Rounds of Mutation in a Nanobody Directed at a LexA-Type DNA-Binding Domain

The target was the DNA-binding domain of a LexA repressor-like protein from Chloroflexota; LexA proteins are best known for repressing bacterial DNA-damage response genes. The binder was a nanobody, a single antibody domain of 120 residues. Both chains are numbered sequentially from their first residue, not by an antibody scheme.

Target sequence: MSDDNPKNRDRVFEFIVEYKREHDGTAPSIKEIAQSCFLSKSTVKHHLFMLEREKRIRVVGRRAIEVIGGSWDMPDDEG

Starting nanobody: QVQLVESGGGLVQPGGSLRLSCAASGFTLSRYYLSWVRQAPGEGFEWVSSIYKSGKTFDGDSAKGRFTTSRDDAKNTLYLQMSNLQPEDTGVYYCATFNPDAPEDTKNSWGQGTQVTVSS

Predicted structure:
């Protein structure tokens, strides 16, 4: 019901951001996201798919998620 | 050991307010992902809100902006300010922590819960 809620998507996104900051850019696993966000793994996978469609992230591999426009991933001095 | 103790629940009339507290001992709350979760009679657990390490907060649909989650680092306490309470908010409210770096069987910690009853 509410598992597809955009607020859940934002919460998943922010967990990824904060986790990466604490782990030298390593992304959290789907299981860790599910546990932290109180969501099923299938719902987490759905939100990751949607976040990628929305161009907020790019999944590049296992535990490798780039955050598009994130502060730790801010393009090197583009400005 | 990590302990979480909720308090502040009680019986309140519709439209009323309550402030729930979750006092932590054995760890520093601001180092963890913190959430409020509730369980209505005969139902499963429902995520209510979270406050992340940055202080950013997220609320579930049922809260609808009526609940405010905050953290007082000096008191090592998580709060849930609830306003305009309705009968559907009745349930046991738990605070929960998530530590991704803990051993698998201890990544989440839960308190005992505090009962909130909204009834006229």
């Amino acid at each position: 019901m509410s598992d597809d809620n955009p607020k859940n998507r934002d919460r998943v996104f922010e967990f990824i951001v904060e986790y990466k900051r604490e782990h030298d850019g390593t992304a959290p696993s789907i299981k860790e996201i599910a546990q932290s966000c109180f969501l099923s793994k299938s719902t987490v996978k759905h939100h990751l798919f949607m976040l990628e469609r929305e161009k907020r992230i790019r999944v590049v591999g296992r535990r490798a998620i780039e955050v598009i426009g994130g502060s730790w991933d801010m393009p090197d001095d583009e400005g | 050991q990590v302990q979480l103790v909720e308090s502040g629940g009680g019986l309140v009339q519709p439209g009323g307010s309550l402030r729930l507290s979750c006092a932590a001992s054995g760890f520093t709350l601001s180092r963890y992902y913190l959430s409020w979760v509730r369980q209505a009679p005969g139902e499963g657990f429902e995520w209510v809100s979270s406050i992340y390490k940055s202080g950013k907060t997220f609320d579930g649909d049922s809260a609808k902006g009526r609940f405010t989650t905050s953290r007082d680092d000096a008191k090592n306490t998580l709060y849930l300010q609830m306003s305009n309470l309705q009968p559907e908010d009745t349930g046991v409210y738990y605070c929960a922590t998530f530590n991704p770096d803990a051993p698998e069987d201890t990544k989440n910690s839960w308190g005992q819960g505090t009962q909130v009853t909204v009834s006229s």

All structures and binding outcomes described here were computed, not measured, and none should be read as an experimental finding.

In its modelled pose, the starting design lay across the target's helices and touched a loop at F38. From CDR1, the binder's Y33 packed on target residues F15 and E18, while S35 packed on F38 beside the framework residues V37 and W47. CDR2 ran along the helix bearing R11, E14, F15 and E18: Y52 and F58 lay against it, K56 paired with E14, and K53 paired with E22. CDR3 covered the rest, with F98 over F15, E32, Q35 and S36, P100 against Y19 and H23, D101 hydrogen-bonded to H23, and E104 and K107 paired with K31 and E32.

Each round below applied one or more mutations to the working design, meaning the best design so far, and compared the result with it.

1. Round 1 combined S54→Y + F98→Y. The double mutant was predicted to bind better than the starting design and became the working design. In CDR2, S54 had made hydrogen bonds to E18 through both its backbone and its side chain; Y54 instead packed on E18 and R21 and hydrogen-bonded to E22. In CDR3, Y98 kept all the packing of F98 and added hydrogen bonds to Q35 and to the backbone of E32. Tyrosine probably suited both places because it offers an aromatic face and a polar hydroxyl together.

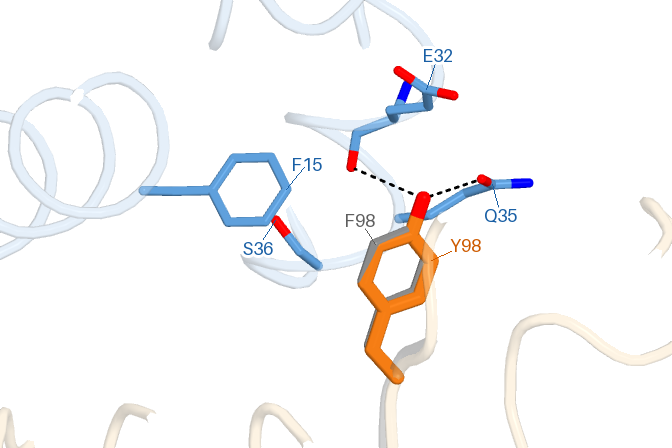
F98→Y in CDR3, with the old side chain in gray, the new one in orange and target residues F15, E32, Q35 and S36 in blue. Each close-up shows one of several predicted models, with close polar atoms joined by dashes; only those that persist from model to model count as bonds in the text.

2. Round 2 combined Y54→R + D101→Y + K107→R + N108→Q. The variant was predicted to bind far worse, and the working design stayed as it was. R54 still packed on R21 but brought a like charge close to it, and the contacts of Y54 with E18 and E22 were gone. Y101 packed on H23 and reached the backbone of E22, R107 kept the salt bridge with E32, and Q108 gained a bond to the backbone of Q35. Elsewhere, D59 lost its salt bridge with K7. With so many contacts kept or replaced, the list does not explain so large a drop.

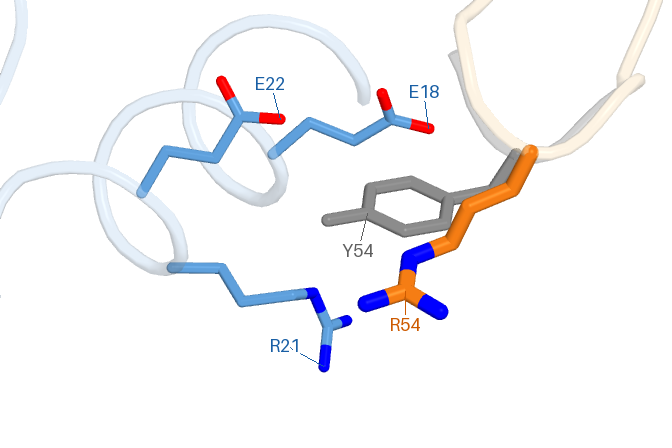
Y54→R in CDR2, with target residues E18, R21 and E22.

3. Round 3 combined Y52→L + F58→N + D59→T + Y98→W. This set was predicted to bind far worse and was not carried forward. Y52 had packed on R11, E14, F15 and E18, F58 on D10, R11 and E14, and D59 had paired with K7; Y98 had covered F15, E32, Q35 and S36. The model could not place the variant reliably, so its new contacts are unknown. Losing two aromatic rings from CDR2 at once may have contributed, but the four mutations cannot be separated.

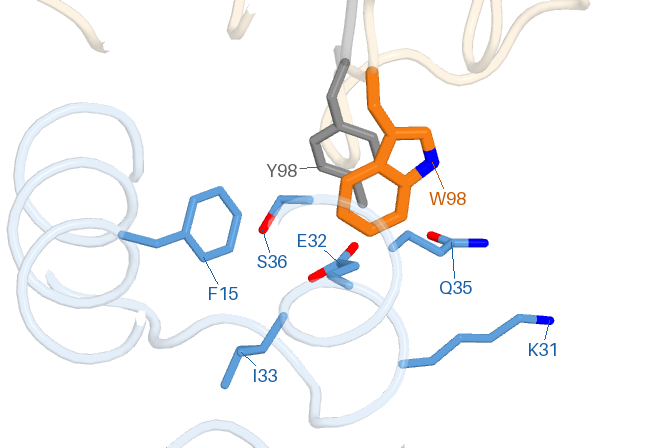
Y98→W laid onto the earlier design's pose, with target residues F15, K31, E32, I33, Q35 and S36.

4. Round 4 combined Y33→M + Y54→H + A96→I + P100→F. The prediction was far worse binding, and the working design was retained. Before the change, Y33 packed on F15 and E18, Y54 on E18 and R21, and P100 on Y19, while A96 made only marginal contact with F38. No dependable pose emerged for the variant. All four replacements altered size or shape, but nothing in the contacts shows which of them mattered.

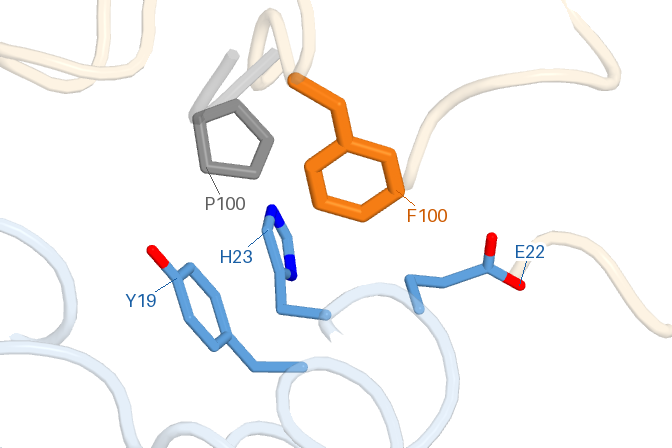
P100→F in CDR3, with target residues Y19, E22 and H23.

5. Round 5 combined P100→D + N108→I. The pair was predicted to bind far worse, so the working design was unchanged. P100 had packed on the aromatic ring of Y19, whereas N108 had only grazed Q35. The variant's pose was too uncertain to read. A charged aspartate is a poor substitute for a nonpolar proline against a ring, which may be part of the reason, although I108 changed at the same time.

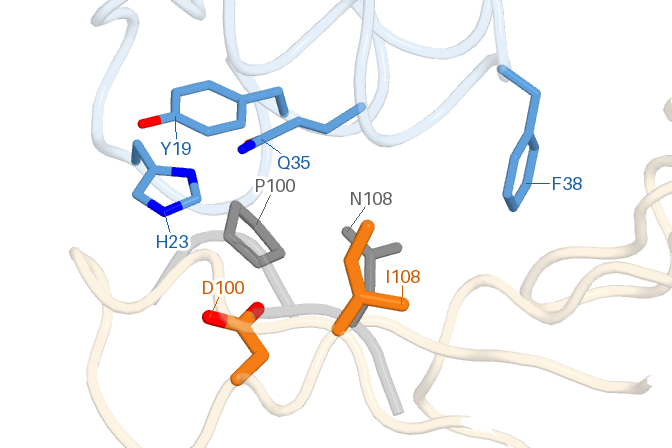
P100→D and N108→I laid onto the earlier design's pose, with target residues Y19, H23, Q35 and F38.

6. Round 6 combined F58→E + E104→K. It was predicted to bind far worse and was set aside. F58, in CDR2, had packed on D10, R11 and E14; E104, in CDR3, had formed a salt bridge with K31 and a hydrogen bond to Q35. The new pose could not be trusted. Both mutations put a charge near its own kind, glutamate by D10 and E14 and lysine by K31, so repulsion is a likely contributor.

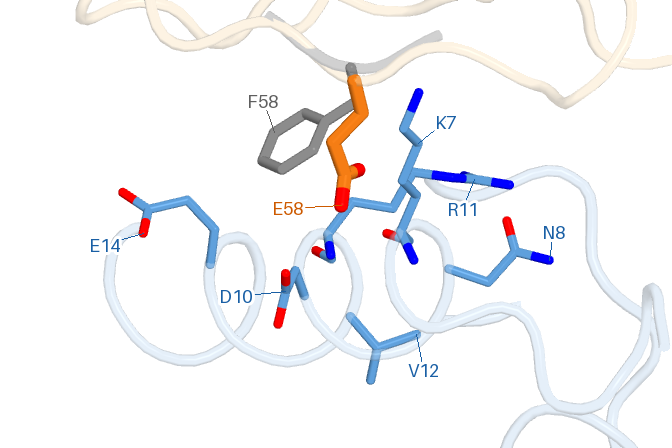
F58→E laid onto the earlier design's pose, with target residues K7, N8, D10, R11, V12 and E14.

7. Round 7 combined S35→L + Y52→W + K56→N + E104→L. Binding was predicted to be far worse, and the working design stood. S35 had packed on F38, and Y52 on the helix from R11 to E18. K56 and E104 had held salt bridges with E14 and K31. The model gave no reliable placement for the variant. Neither N56 nor L104 carries a charge, so both salt bridges would be lost, a plausible part of the penalty, though the larger residues at 35 and 52 may also have mattered.

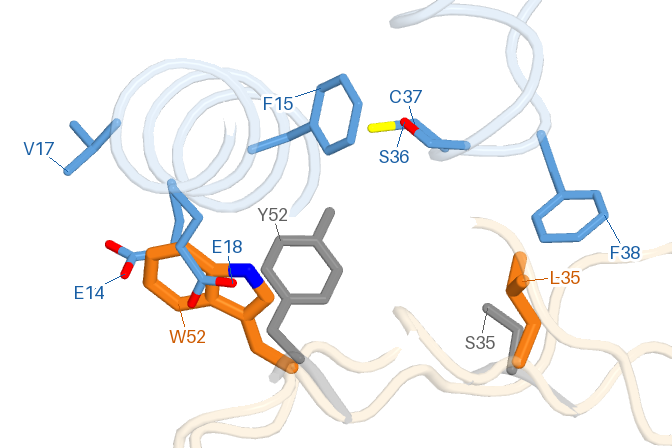
Y52→W and S35→L laid onto the earlier design's pose, with target residues E14, F15, V17, E18, S36, C37 and F38.

8. Round 8 combined Y54→R + N108→L. It was predicted to bind about as well as the working design, which was therefore kept. R54 again packed on R21 with a like charge nearby, giving up the contacts with E18 and E22. L108 packed on F38, where N108 had scarcely met the target. The new nonpolar contact may have offset the losses at 54. Since R54 was tolerated here, it seems unlikely to account alone for the large drop in round 2.

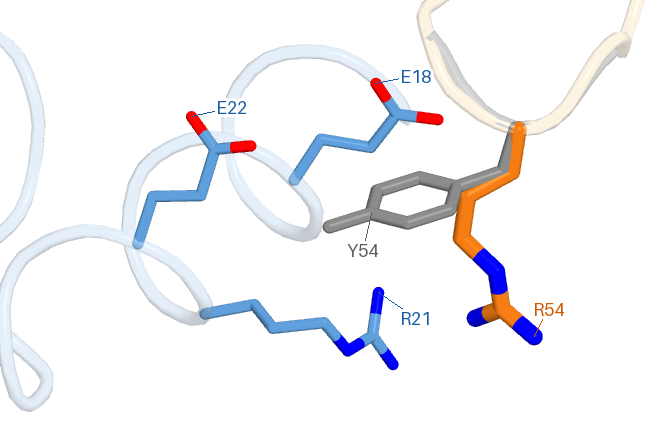
Y54→R in CDR2, with target residues E18, R21 and E22.

9. Round 9 combined Y52→N + D101→Y. The pair was predicted to bind far worse and was dropped. Y52 had packed on R11, E14, F15 and E18 and hydrogen-bonded to the backbone of R11; D101 had hydrogen-bonded to H23. No pose could be assigned with confidence. Asparagine is smaller and has no ring to cover F15, which probably hurt, but D101→Y had also been present in the poor variant of round 2.

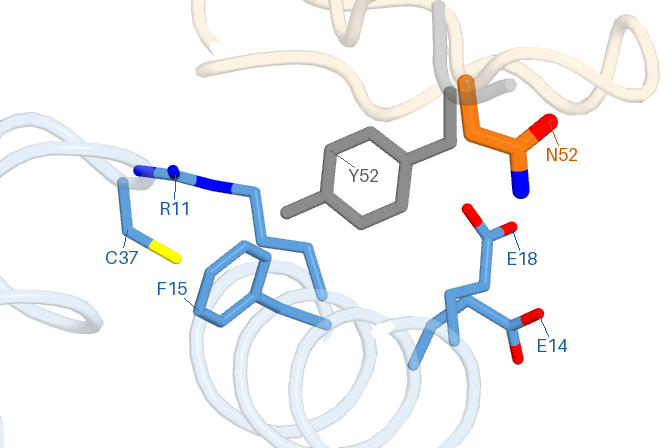
Y52→N laid onto the earlier design's pose, with target residues R11, E14, F15, E18 and C37.

10. Round 10 combined Y33→S + Y52→F. The variant was predicted to bind worse, though not drastically, and the working design remained. F52 kept all the packing of Y52 and lost only the hydrogen bond to the backbone of R11. S33 lost the packing on F15 and was left with slight contact at E18 and S36. The salt bridge between D59 and K7 also disappeared. Serine is probably too small to cover F15, but the pair alone cannot prove that position 33 was responsible.

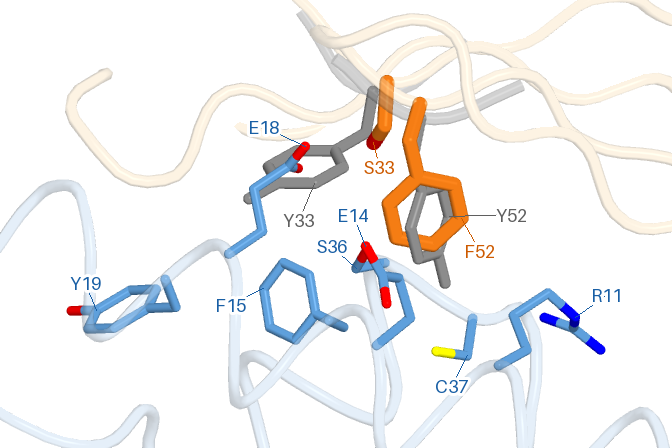
Y52→F and Y33→S, with target residues R11, E14, F15, E18, Y19, S36 and C37.

11. Round 11 combined Y52→F + K53→L. This pair was predicted to bind better and became the new working design. F52 again held its packing on R11, E14, F15 and E18. L53 kept the backbone hydrogen bond to E18 and packed on E22, where K53 had made a salt bridge. The binder's R31 now paired with E22, which may have compensated for the lost lysine. The gain came despite the loss of the salt bridge between D59 and K7, and it cannot be divided between the two mutations.

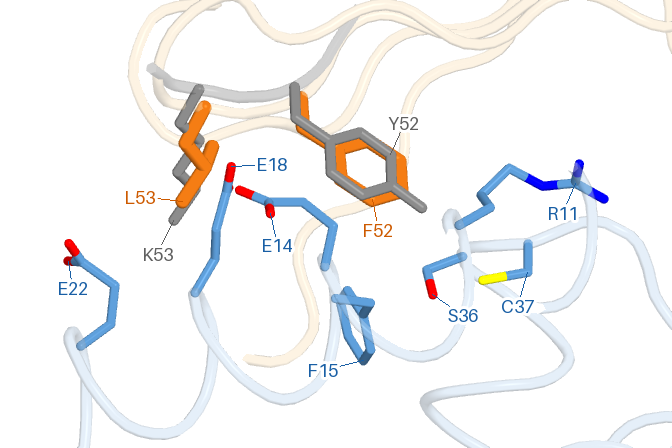
Y52→F and K53→L in CDR2, with target residues R11, E14, F15, E18, E22, S36 and C37.

12. Round 12 combined Y33→F + L34→A + A96→S + N108→R. The set was predicted to bind better and replaced the working design. F33 packed on both F15 and E18, where Y33 had lately packed on F15 alone. R108 packed on F38 and hydrogen-bonded to the backbone of Q35. S96 gave up the contact of A96 with F38, and position 34 touched nothing before or after. The long arginine, able both to pack and to hydrogen-bond, may have helped, but no single mutation can be credited.

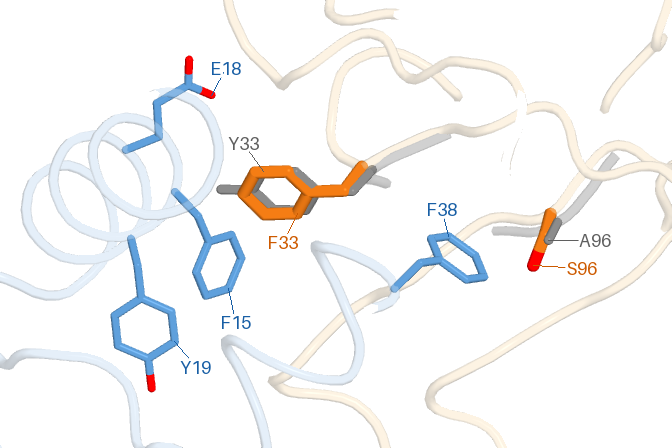
Y33→F and A96→S, with target residues F15, E18, Y19 and F38.

13. Round 13 combined F33→Y + L53→R + D101→S + R108→I. It was predicted to bind far worse, and the working design was kept. F33 had packed on F15 and E18, L53 on E22, D101 had packed on and hydrogen-bonded to H23, and R108 had held Q35 and F38. The variant had no trustworthy pose. Isoleucine cannot form the hydrogen bond that R108 made, one possible loss among several.

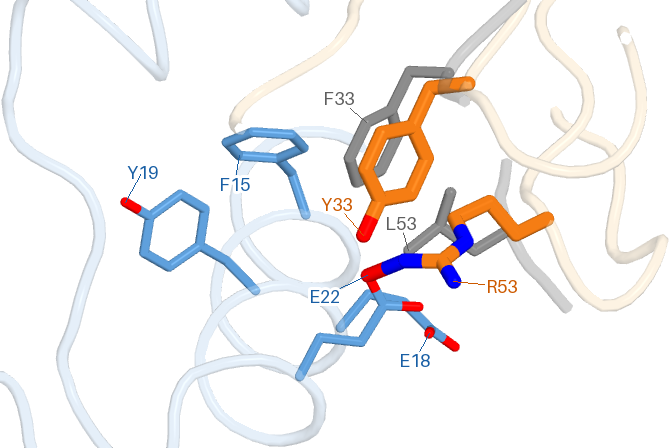
F33→Y and L53→R, with target residues F15, E18, Y19 and E22.

14. Round 14 combined F33→Y + Y54→S. The double mutant was predicted to bind worse, and the working design was unchanged. Y33 kept the packing on F15 and E18 and added a hydrogen bond to E18. S54 regained the backbone and side-chain hydrogen bonds to E18 seen at the start, but lost Y54's packing on R21 and its bond to E22. Extra hydrogen bonds did not rescue the variant, perhaps because serine is too small to replace the tyrosine's surface.

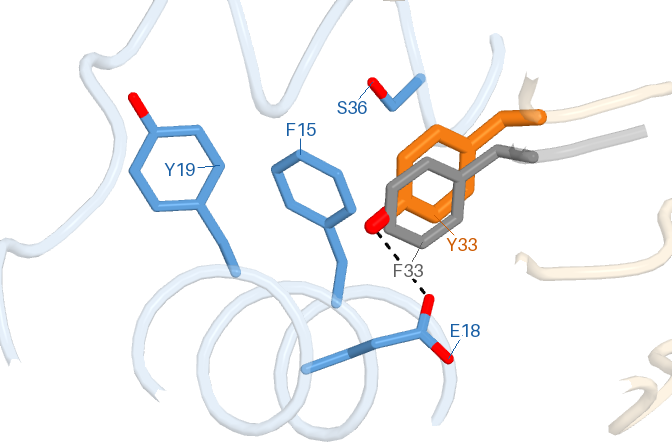
F33→Y in CDR1, with target residues F15, E18, Y19 and S36.

15. Round 15 combined S35→N + F52→Y. The result was predicted to bind about equally well, so the working design was retained. N35 packed on F38 just as S35 had. Y52 recovered its hydrogen bond to the backbone of R11 without losing any packing, and Y98 regained contacts with F15 and Q35. These additions brought no predicted benefit, and the contacts do not show why.

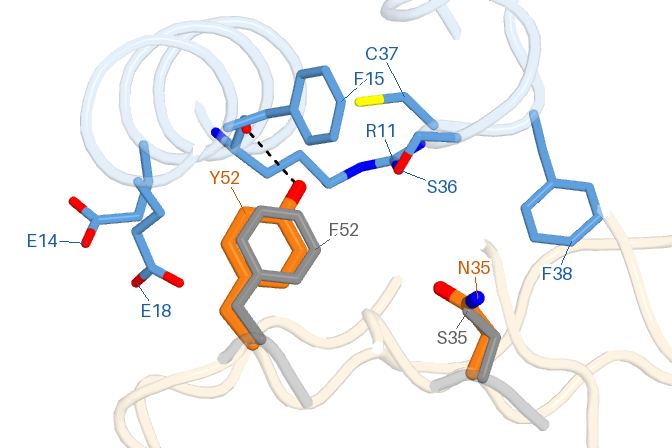
F52→Y and S35→N, with target residues R11, E14, F15, E18, S36, C37 and F38.

16. Round 16 combined F33→N + P100→D. The pair was predicted to bind far worse and was rejected. F33 had packed on F15 and E18, and P100 on Y19 and E32. The modelled pose was not dependable. Aspartate would bring a negative charge towards E32, a likely handicap, while N33 would also remove the ring that covered F15.

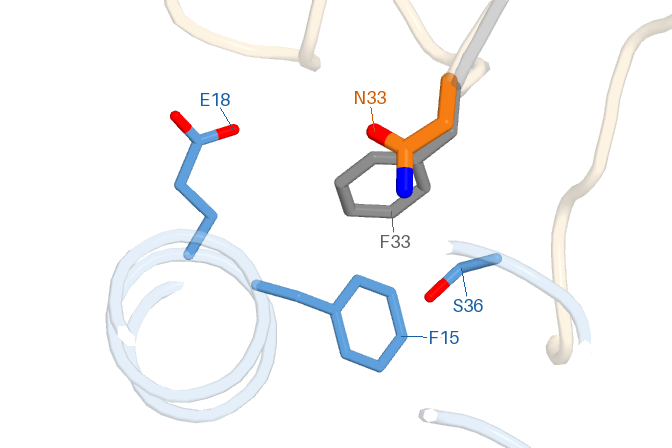
F33→N laid onto the earlier design's pose, with target residues F15, E18 and S36.

17. Round 17 combined F33→R + L53→I + Y98→D + D101→I. It was predicted to bind far worse, leaving the working design in place. F33 had covered F15 and E18, L53 had packed on E22, Y98 had lain on Q35 and S36, and D101 had engaged H23. No reliable pose was obtained. The loss of aromatic rings at both 33 and 98 may have weakened the contact, but the separate effects are hidden.

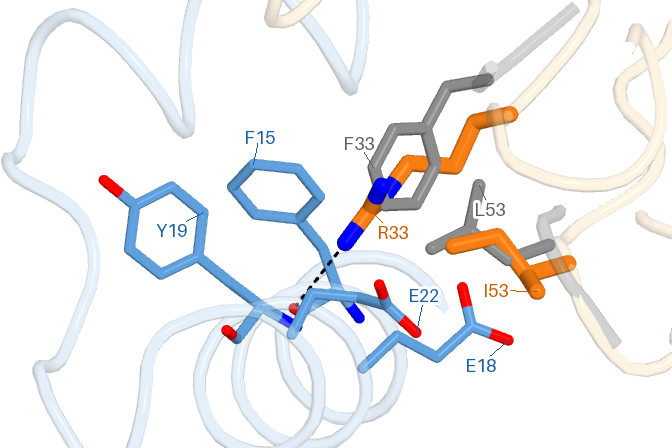
F33→R and L53→I, with target residues F15, E18, Y19 and E22.

The best design was therefore the product of round 12, carrying S54→Y, F98→Y, Y52→F, K53→L, Y33→F, L34→A, A96→S and N108→R. It was predicted to bind far better than the starting design, in a confidently modelled pose.

Final nanobody: QVQLVESGGGLVQPGGSLRLSCAASGFTLSRYFASWVRQAPGEGFEWVSSIFLYGKTFDGDSAKGRFTTSRDDAKNTLYLQMSNLQPEDTGVYYCSTYNPDAPEDTKRSWGQGTQVTVSS

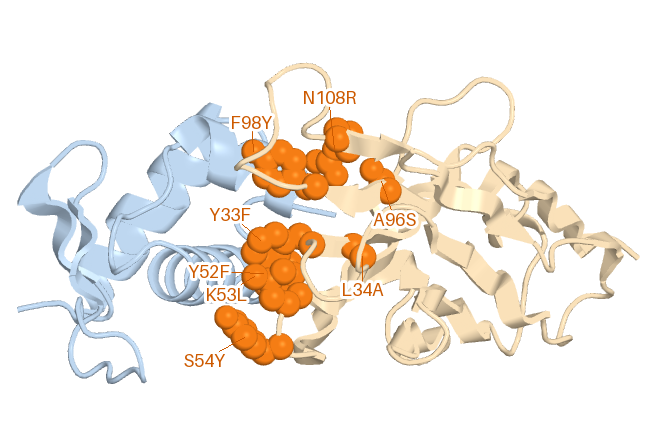
The whole final complex, with the target in pale blue, the binder in pale orange and the side chains that differ from the start as orange spheres.

Taken together, the predictions favored a binder that lays aromatic side chains along the target's helix from D10 to E18. Positions 33, 52 and 58 carried that surface. Phenylalanine or tyrosine served at 52, while the polar or small replacements tried at 33 and 58 appeared only in weaker variants. At 54, tyrosine looked better than serine, and arginine was tolerated in one pairing. Leucine at 53 was part of an improvement, packing on E22 while its backbone held E18.

In CDR3, the predictions favored tyrosine at 98 over Q35 and S36, proline at 100 against Y19, and aspartate at 101 beside H23. Every replacement tried at 100 or 101 fell in a far weaker variant, though always alongside other mutations. Arginine at 108 came with a gain, reaching Q35 and F38. At the edges, opposite charges deserve to be kept: K56 facing E14, and E104 facing K31.

What the predictions advise against is acidic residues at 58 or 100, near the target's own acids, and lysine at 104, near K31. They also caution against counting hydrogen bonds as gains in themselves, since several variants added them without binding better. Because nearly every lesson rests on combined mutations, single changes at 33, 100 and 101 would be the most informative next tests.